The target is a HAD family hydrolase from the Terrabacteria group.

Target sequence: MILVSFDIDGTLEVGDPPGPVTFAMVHRARELGYVIGSASDRTRRDQQQLWDKNNITVDFVSHKHHLHEIRAKFDCERYHHIGDTIVDELYAKRAGFEFTLVDHLPAMGAPGWIL

Starting minibinder sequence: SESRRIRKEGEEEYKELRKLARRLARKAKRAKRNGDDVDLQAAANLLKEKLKKIGDEDLKEEAETLVEIFLEAIEAYFQ

In silico complex, binder last:
Amino acid sequence: MILVSFDIDGTLEVGDPPGPVTFAMVHRARELGYVIGSASDRTRRDQQQLWDKNNITVDFVSHKHHLHEIRAKFDCERYHHIGDTIVDELYAKRAGFEFTLVDHLPAMGAPGWIL
Amino acid sequence: SESRRIRKEGEEEYKELRKLARRLARKAKRAKRNGDDVDLQAAANLLKEKLKKIGDEDLKEEAETLVEIFLEAIEAYFQ
Repeated sequence: MILVSFDIDGTLEVGDPPGPVTFAMVHRARELGYVIGSASDRTRRDQQQLWDKNNITVDFVSHKHHLHEIRAKFDCERYHHIGDTIVDELYAKRAGFEFTLVDHLPAMGAPGWIL
Repeated sequence: SESRRIRKEGEEEYKELRKLARRLARKAKRAKRNGDDVDLQAAANLLKEKLKKIGDEDLKEEAETLVEIFLEAIEAYFQ
């Protein structure tokens, strides 16, 4: 079981600013059976409204500094956070998450990539 | 109502605070790459001035946390 946490702004295509993670990639994560959600600087309410507006069911809505709570809540083999700032990197690594910076986002289906 | 107006204005101020915080984090990353220092006190002062504009108490509490985590990340990045 893999868990994927998405930042929103600078990361998702609907973020402000928009980023390179498309909803096709989010749907791919769901199709693969991953636990998915967001961990963002946005309020939890704003994050949930974004997912609802786009008809995407997620397993969690959290904050970057609360990724340790997400790791404790879900029993997974791998935990991965995708984001665009040093805040994403710091808190992902403190929580024991693997981290991908969006500047180096692999293509969907690339060998060894989780999506 | 006044409460509804305060919340809406606070949401806009929260967005502006988040944009400033993200800009400061990118500036700090660039400064480290260039071998420059970052003025943490100046960053903190800018963020705290924006934080004061938020009238909604629940949003202000979230904004206080936002400021803390960004300043911590900037400081940690330079250690």

All structures and effects described here come from a structural model and have not been verified by experiment.

The first candidate mutates binder Arg22 to Phe, Ile69 to Met and Glu72 to Gln, and predicted binding is much weaker. Phe22, in helix 1, rests on target Asp41 but lacks arginine's bonds to target Asp9 and Asp84. In helix 3, Met69 adds contact with target Val87, while Gln72 keeps a hydrogen bond to target Tyr91 but loses the salt bridge to Arg94. The lost charge pairs probably outweigh the added packing.

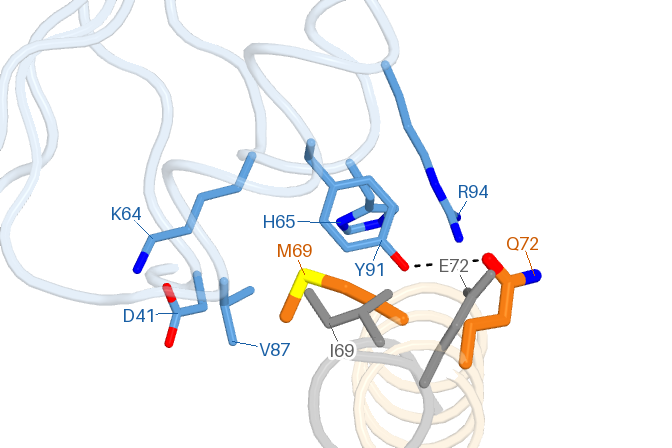
Ile69 to Met and Glu72 to Gln near target His65, Tyr91 and Arg94, with old side chains gray, new ones orange and target residues blue. These views use one predicted model apiece and draw its polar contacts as dashes; the text counts only contacts that most of the models share.

Arg22 to Leu, Phe70 to Lys and Ala73 to Phe together score far below the starting design. The model cannot place this binder reliably. Leucine cannot replace Arg22's polar bonds, and the other mutations put a charge and a bulky ring at positions that faced target Val87, so any of the three could be responsible.

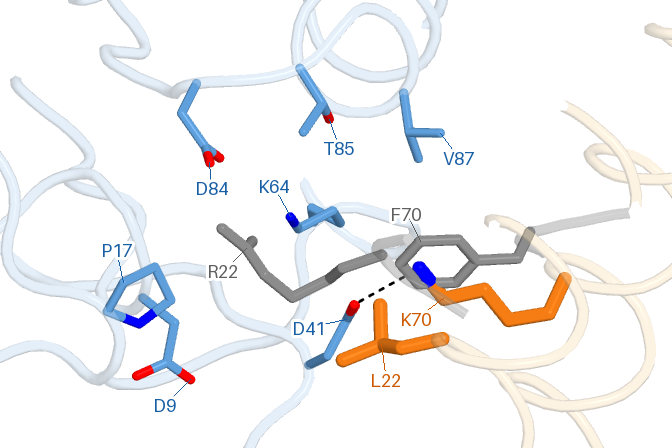
Arg22 to Leu and Phe70 to Lys, with target Asp9, Asp41, Asp84 and Val87.

Combining Lys19 to Arg, Phe70 to Arg and Ala76 to Trp is predicted to diminish binding. Arg19 preserves a salt bridge to target Asp16, and Trp76 reaches target Glu89 as well as Leu90. Arg70 pairs with target Asp41 but approaches the like charge of target Lys64. That repulsion may offset the new contacts, as may binder Arg22's departure from target Asp9.

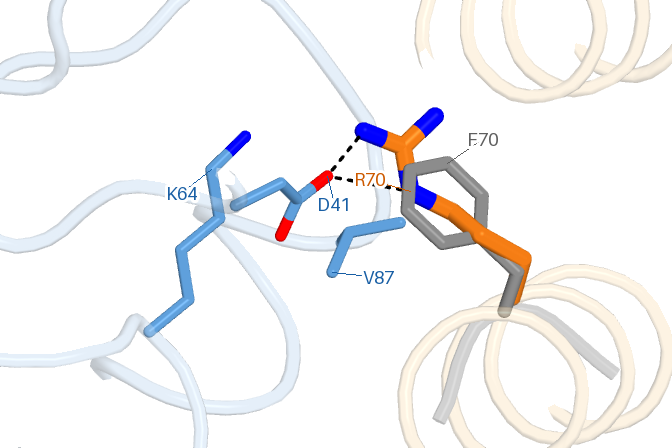
Phe70 to Arg beside target Asp41, Lys64 and Val87.

Ala76 to Pro gives a predicted loss. Alanine lies against target Leu90, whereas proline makes no lasting contact. Lacking a backbone amide hydrogen, proline may also distort the end of helix 3.

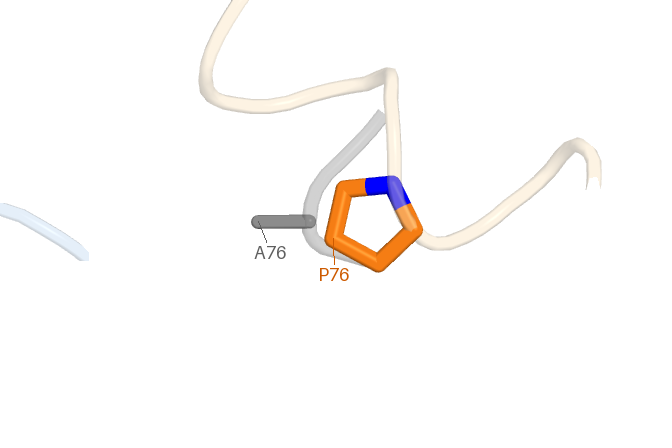
Ala76 to Pro, with the old binder overlaid on the new pose and no target residue near enough to draw.

With Leu59 to Ala, Ala73 to Trp and Tyr77 to Phe, predicted binding is far weaker, and no dependable pose emerges. Leu59 only grazes target Thr43, and phenylalanine retains the ring with which Tyr77 meets target Ile86. Crowding of target Val87 by Trp73 is therefore the likeliest cause. The starting design remains the current lead.

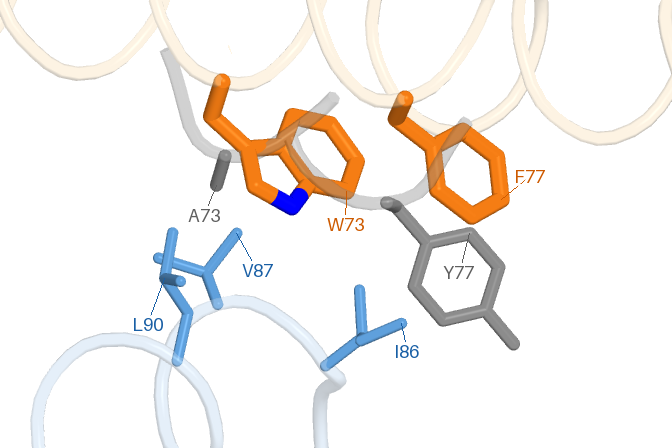
Ala73 to Trp and Tyr77 to Phe, with target Ile86, Val87 and Leu90.

Glu62 to Gln is predicted to boost binding, and this candidate becomes the current lead. The helix 3 residue still contacts target Thr43 and adds a hydrogen bond to target His63. Unlike glutamate, the neutral amide can both donate and accept hydrogen bonds, which may suit this polar patch. Binder Lys15 also gains a salt bridge to target Asp16.

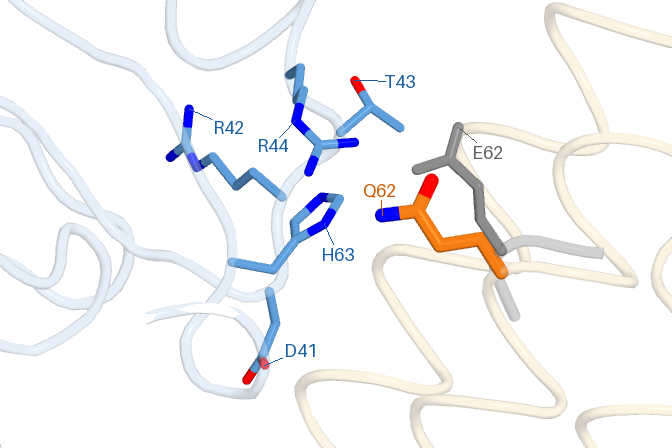
Glu62 to Gln near target Thr43 and His63.

A candidate carrying Arg22 to Asn, Glu72 to Leu and Ala73 to Ile scores far below the current lead. Its placement on the target is uncertain. It removes the charges that pair with target Asp84 and Arg94 and puts a branched side chain against target Ile86 and Val87, and these effects cannot be separated.

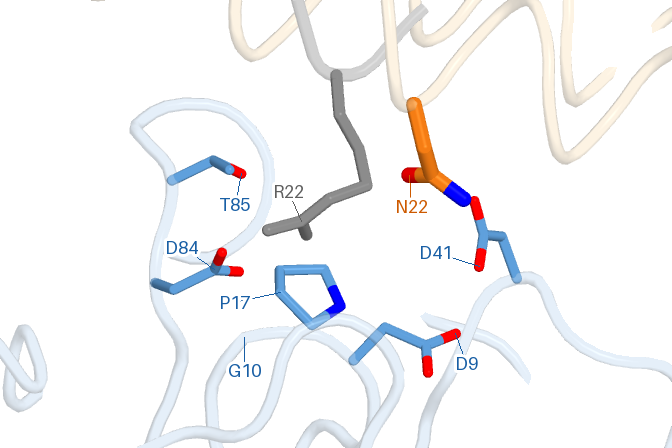
Arg22 to Asn, with target Asp9, Asp41 and Asp84.

Lys15 to Glu produces a large predicted loss. The salt bridge from helix 1 to target Asp16 gives way to two neighboring negative charges, which presumably repel. Binder Gln62 also loses its packing against target Thr43.

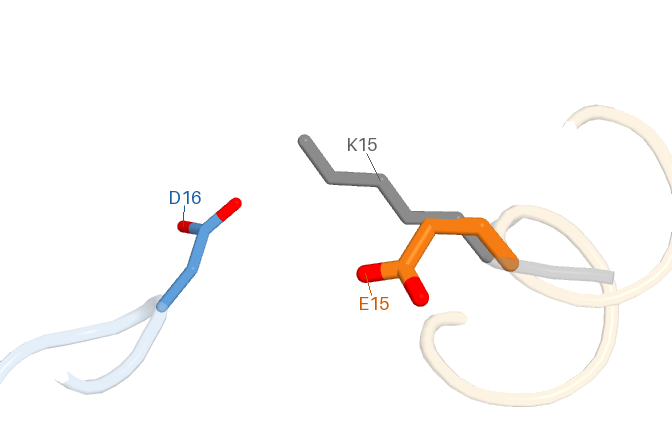
Lys15 to Glu beside target Asp16.

For Tyr14 to Leu, predicted binding is much weaker. Tyrosine reaches from helix 1 to hydrogen-bond with the backbone of target Asp41, while the shorter, nonpolar leucine finds no stable partner. Binder Lys15 and Arg18 also lose their salt bridges to target Asp16 and Asp9, suggesting that Tyr14 helps seat this stretch of helix.

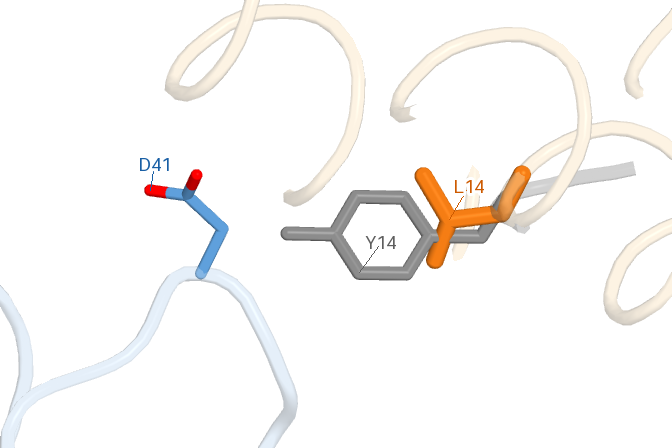
Tyr14 to Leu near target Asp41.

Ile69 to Thr with Ala73 to Ser scores above the current lead and replaces it. Thr69 stays against target His65 and Tyr91 but releases Val87, and Ser73 touches target Val87 and Leu90 instead of Ile86 and Val87. Binder Arg22 shifts from target Asp9 toward Pro17 and Asp84, and binder Ala25 meets target Thr85. Compact side chains may let the helices settle better, although neither mutation can be credited alone.

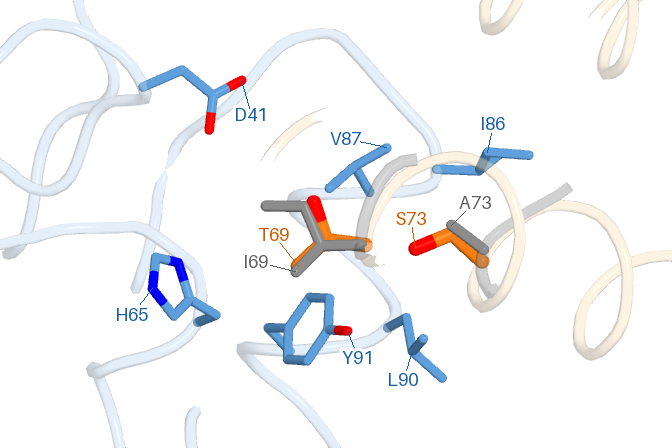
Ile69 to Thr and Ala73 to Ser, with target His65, Val87, Leu90 and Tyr91.

Lys29 to Glu, Ser73 to Pro and Tyr77 to His are together predicted to diminish binding sharply. Glu29 in helix 1 and His77 in helix 3 both keep contact with target Ile86, and Pro73 adds target Tyr91. Binder Gln62, however, loses contact with target Asp41 and Thr43, possibly because proline bends their shared helix 3.

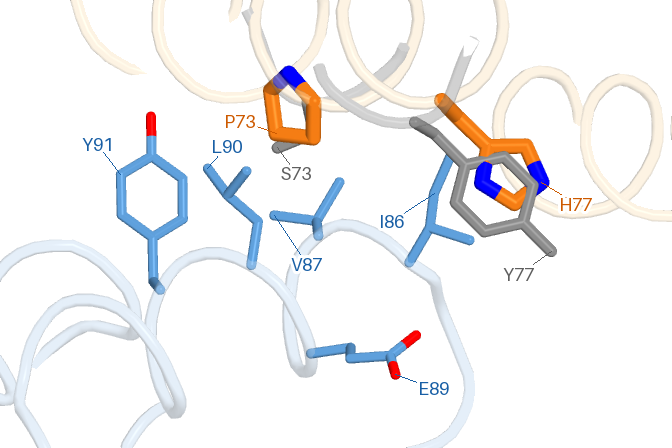
Ser73 to Pro and Tyr77 to His near target Ile86, Val87, Leu90 and Tyr91.

Glu72 to Asp with Ser73 to Ala leaves predicted binding about the same, and the current lead stays. The shorter acid still bonds to target Tyr91 and Arg94, and alanine touches target Val87 and Leu90 as serine does. Charge at 72 and small size at 73 seem to matter more than the exact residues.

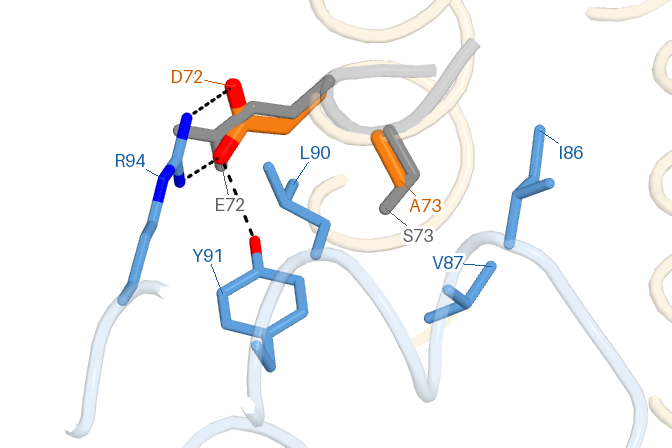
Glu72 to Asp and Ser73 to Ala, with target Val87, Leu90, Tyr91 and Arg94.

Pairing Ala25 to Val with Phe70 to Asn brings a large predicted loss. In the current lead, Ala25 sits against target Thr85 and Phe70 only brushes target Val87. The mutant has no reliable pose, so its contacts cannot explain the result.

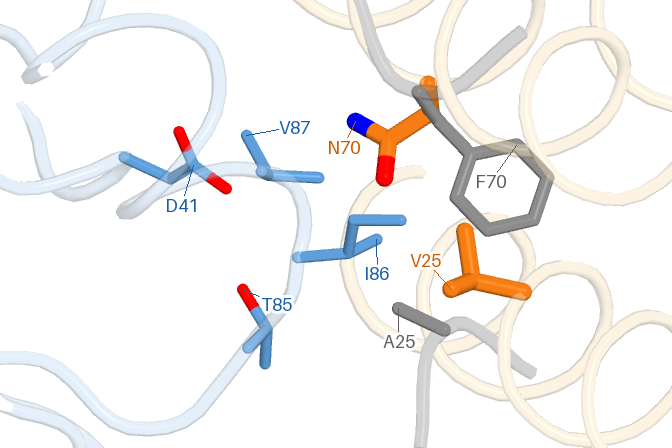
Ala25 to Val and Phe70 to Asn, with target Asp41, Thr85 and Val87.

Ser73 to Pro on its own scores far below the current lead. Proline keeps target Val87 and Leu90 and adds Tyr91, but binder Lys15 loses its salt bridge to target Asp16 and binder Arg22 rearranges. Helix distortion is a plausible cause, and this mutation could account for the earlier loss with Glu29 and His77.

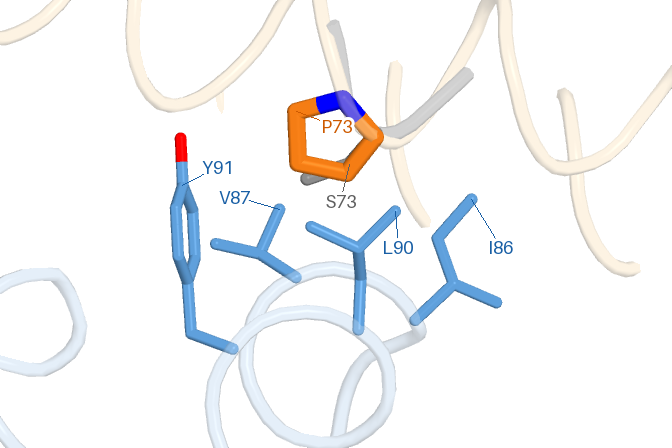
Ser73 to Pro among target Ile86, Val87, Leu90 and Tyr91.

Predicted binding is also far weaker with Ser73 to Trp, for which the model finds no trustworthy arrangement. Serine fits against target Val87 and Leu90, where an indole ring probably has no room. This agrees with the losses in candidates carrying Phe, Trp or Ile here.

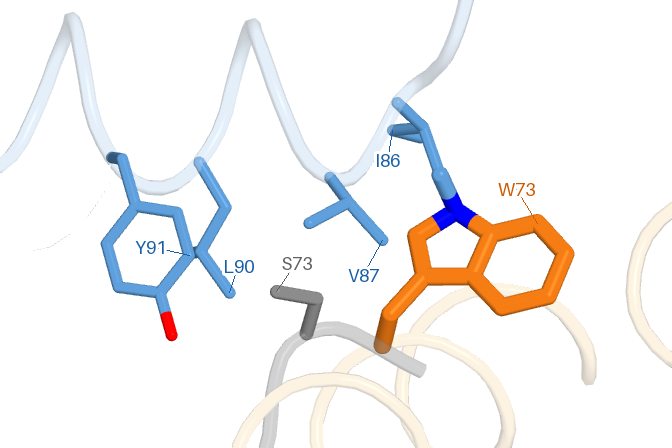
Ser73 to Trp, with target Ile86, Val87, Leu90 and Tyr91.

Ile74 to Trp is predicted to diminish binding greatly. Isoleucine in helix 3 packs against target Ile86, but tryptophan scarcely reaches it, and binder Lys29 loses that contact too. The larger ring apparently disturbs the fit around this hydrophobic residue.

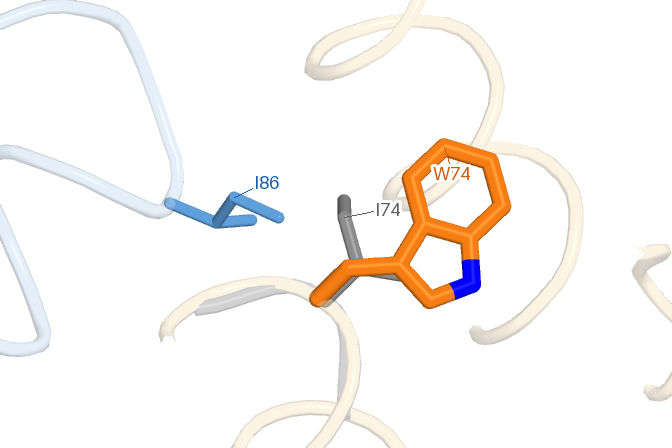
Ile74 to Trp beside target Ile86.

Ala25 to Val, Lys29 to Glu and Phe70 to Asn together yield a predicted gain and become the current lead. Val25 covers target Thr85, Ile86 and Val87. Glu29 adds contact with target Thr85 and a hydrogen bond to the Ile86 backbone, and Asn70 hydrogen-bonds to target Asp41. Because Val25 and Asn70 score far lower without it, Glu29 appears to enable this combination, perhaps by anchoring helix 1 at the start of the target helix.

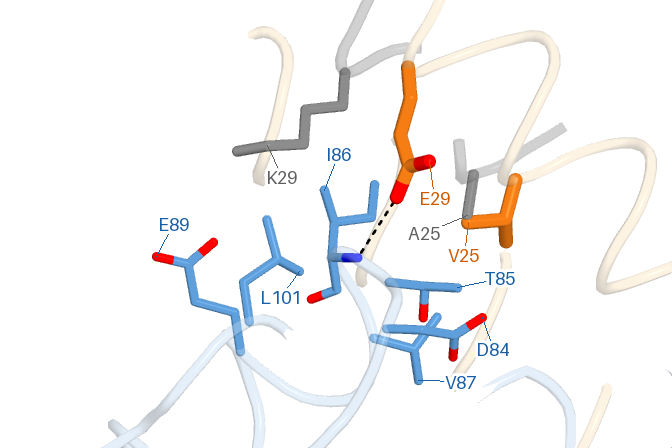
Lys29 to Glu and Ala25 to Val near target Thr85, Ile86 and Val87.

With Glu11 to Met and Asn70 to Met, predicted binding is weaker. Met11, in helix 1, gives up a salt bridge to target Arg45 and only skims Asp46. Met70 loses the hydrogen bond to target Asp41 and finds no consistent replacement. Either lost polar bond could explain the decline.

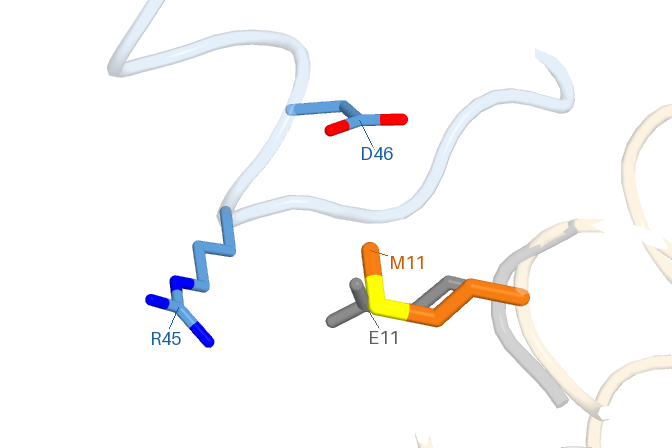
Glu11 to Met near target Arg45 and Asp46.

The best design carries Ala25 to Val, Lys29 to Glu, Glu62 to Gln, Ile69 to Thr, Phe70 to Asn and Ala73 to Ser. Its interface is modelled with confidence, and its predicted binding is much stronger than that of the starting design.

Final sequence: SESRRIRKEGEEEYKELRKLARRLVRKAERAKRNGDDVDLQAAANLLKEKLKKIGDEDLKEQAETLVETNLESIEAYFQ

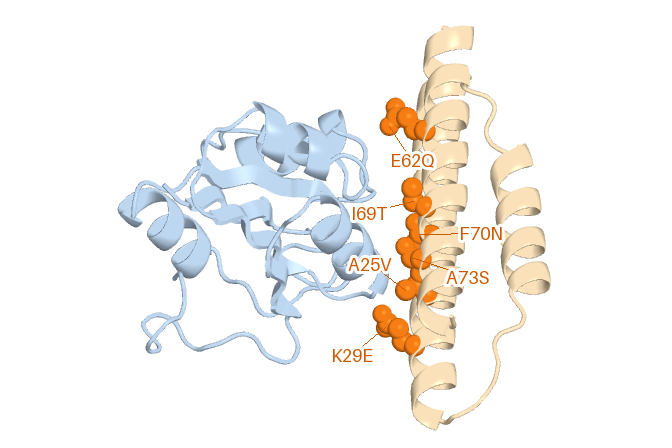
The final complex, with the target pale blue, the binder pale orange and side chains that differ from the start as orange spheres.

The predictions favor a binder that meets the target's acidic loops (Asp9, Asp16 and Asp84) with positive side chains at helix 1 positions 15, 18, 19, 22 and 26. Acids at binder positions 11 and 72 complement target Arg45 and Arg94. Binder Tyr14 and Asn70 supply hydrogen bonds to target Asp41, and a neutral amide is preferred to an acid at 62.

Around target Ile86, Val87, Leu90 and Tyr91, the predictions favor a close fit: Val25 accompanied by Glu29, Thr69 with Ser or Ala at 73, and the original Ile74, Ala76 and Tyr77. They disfavor bulky residues at 73 and 74, proline at 73 or 76, an acid at 15 and leucine at 14. Every candidate that replaces Arg22 also scores far lower, although none changes it alone.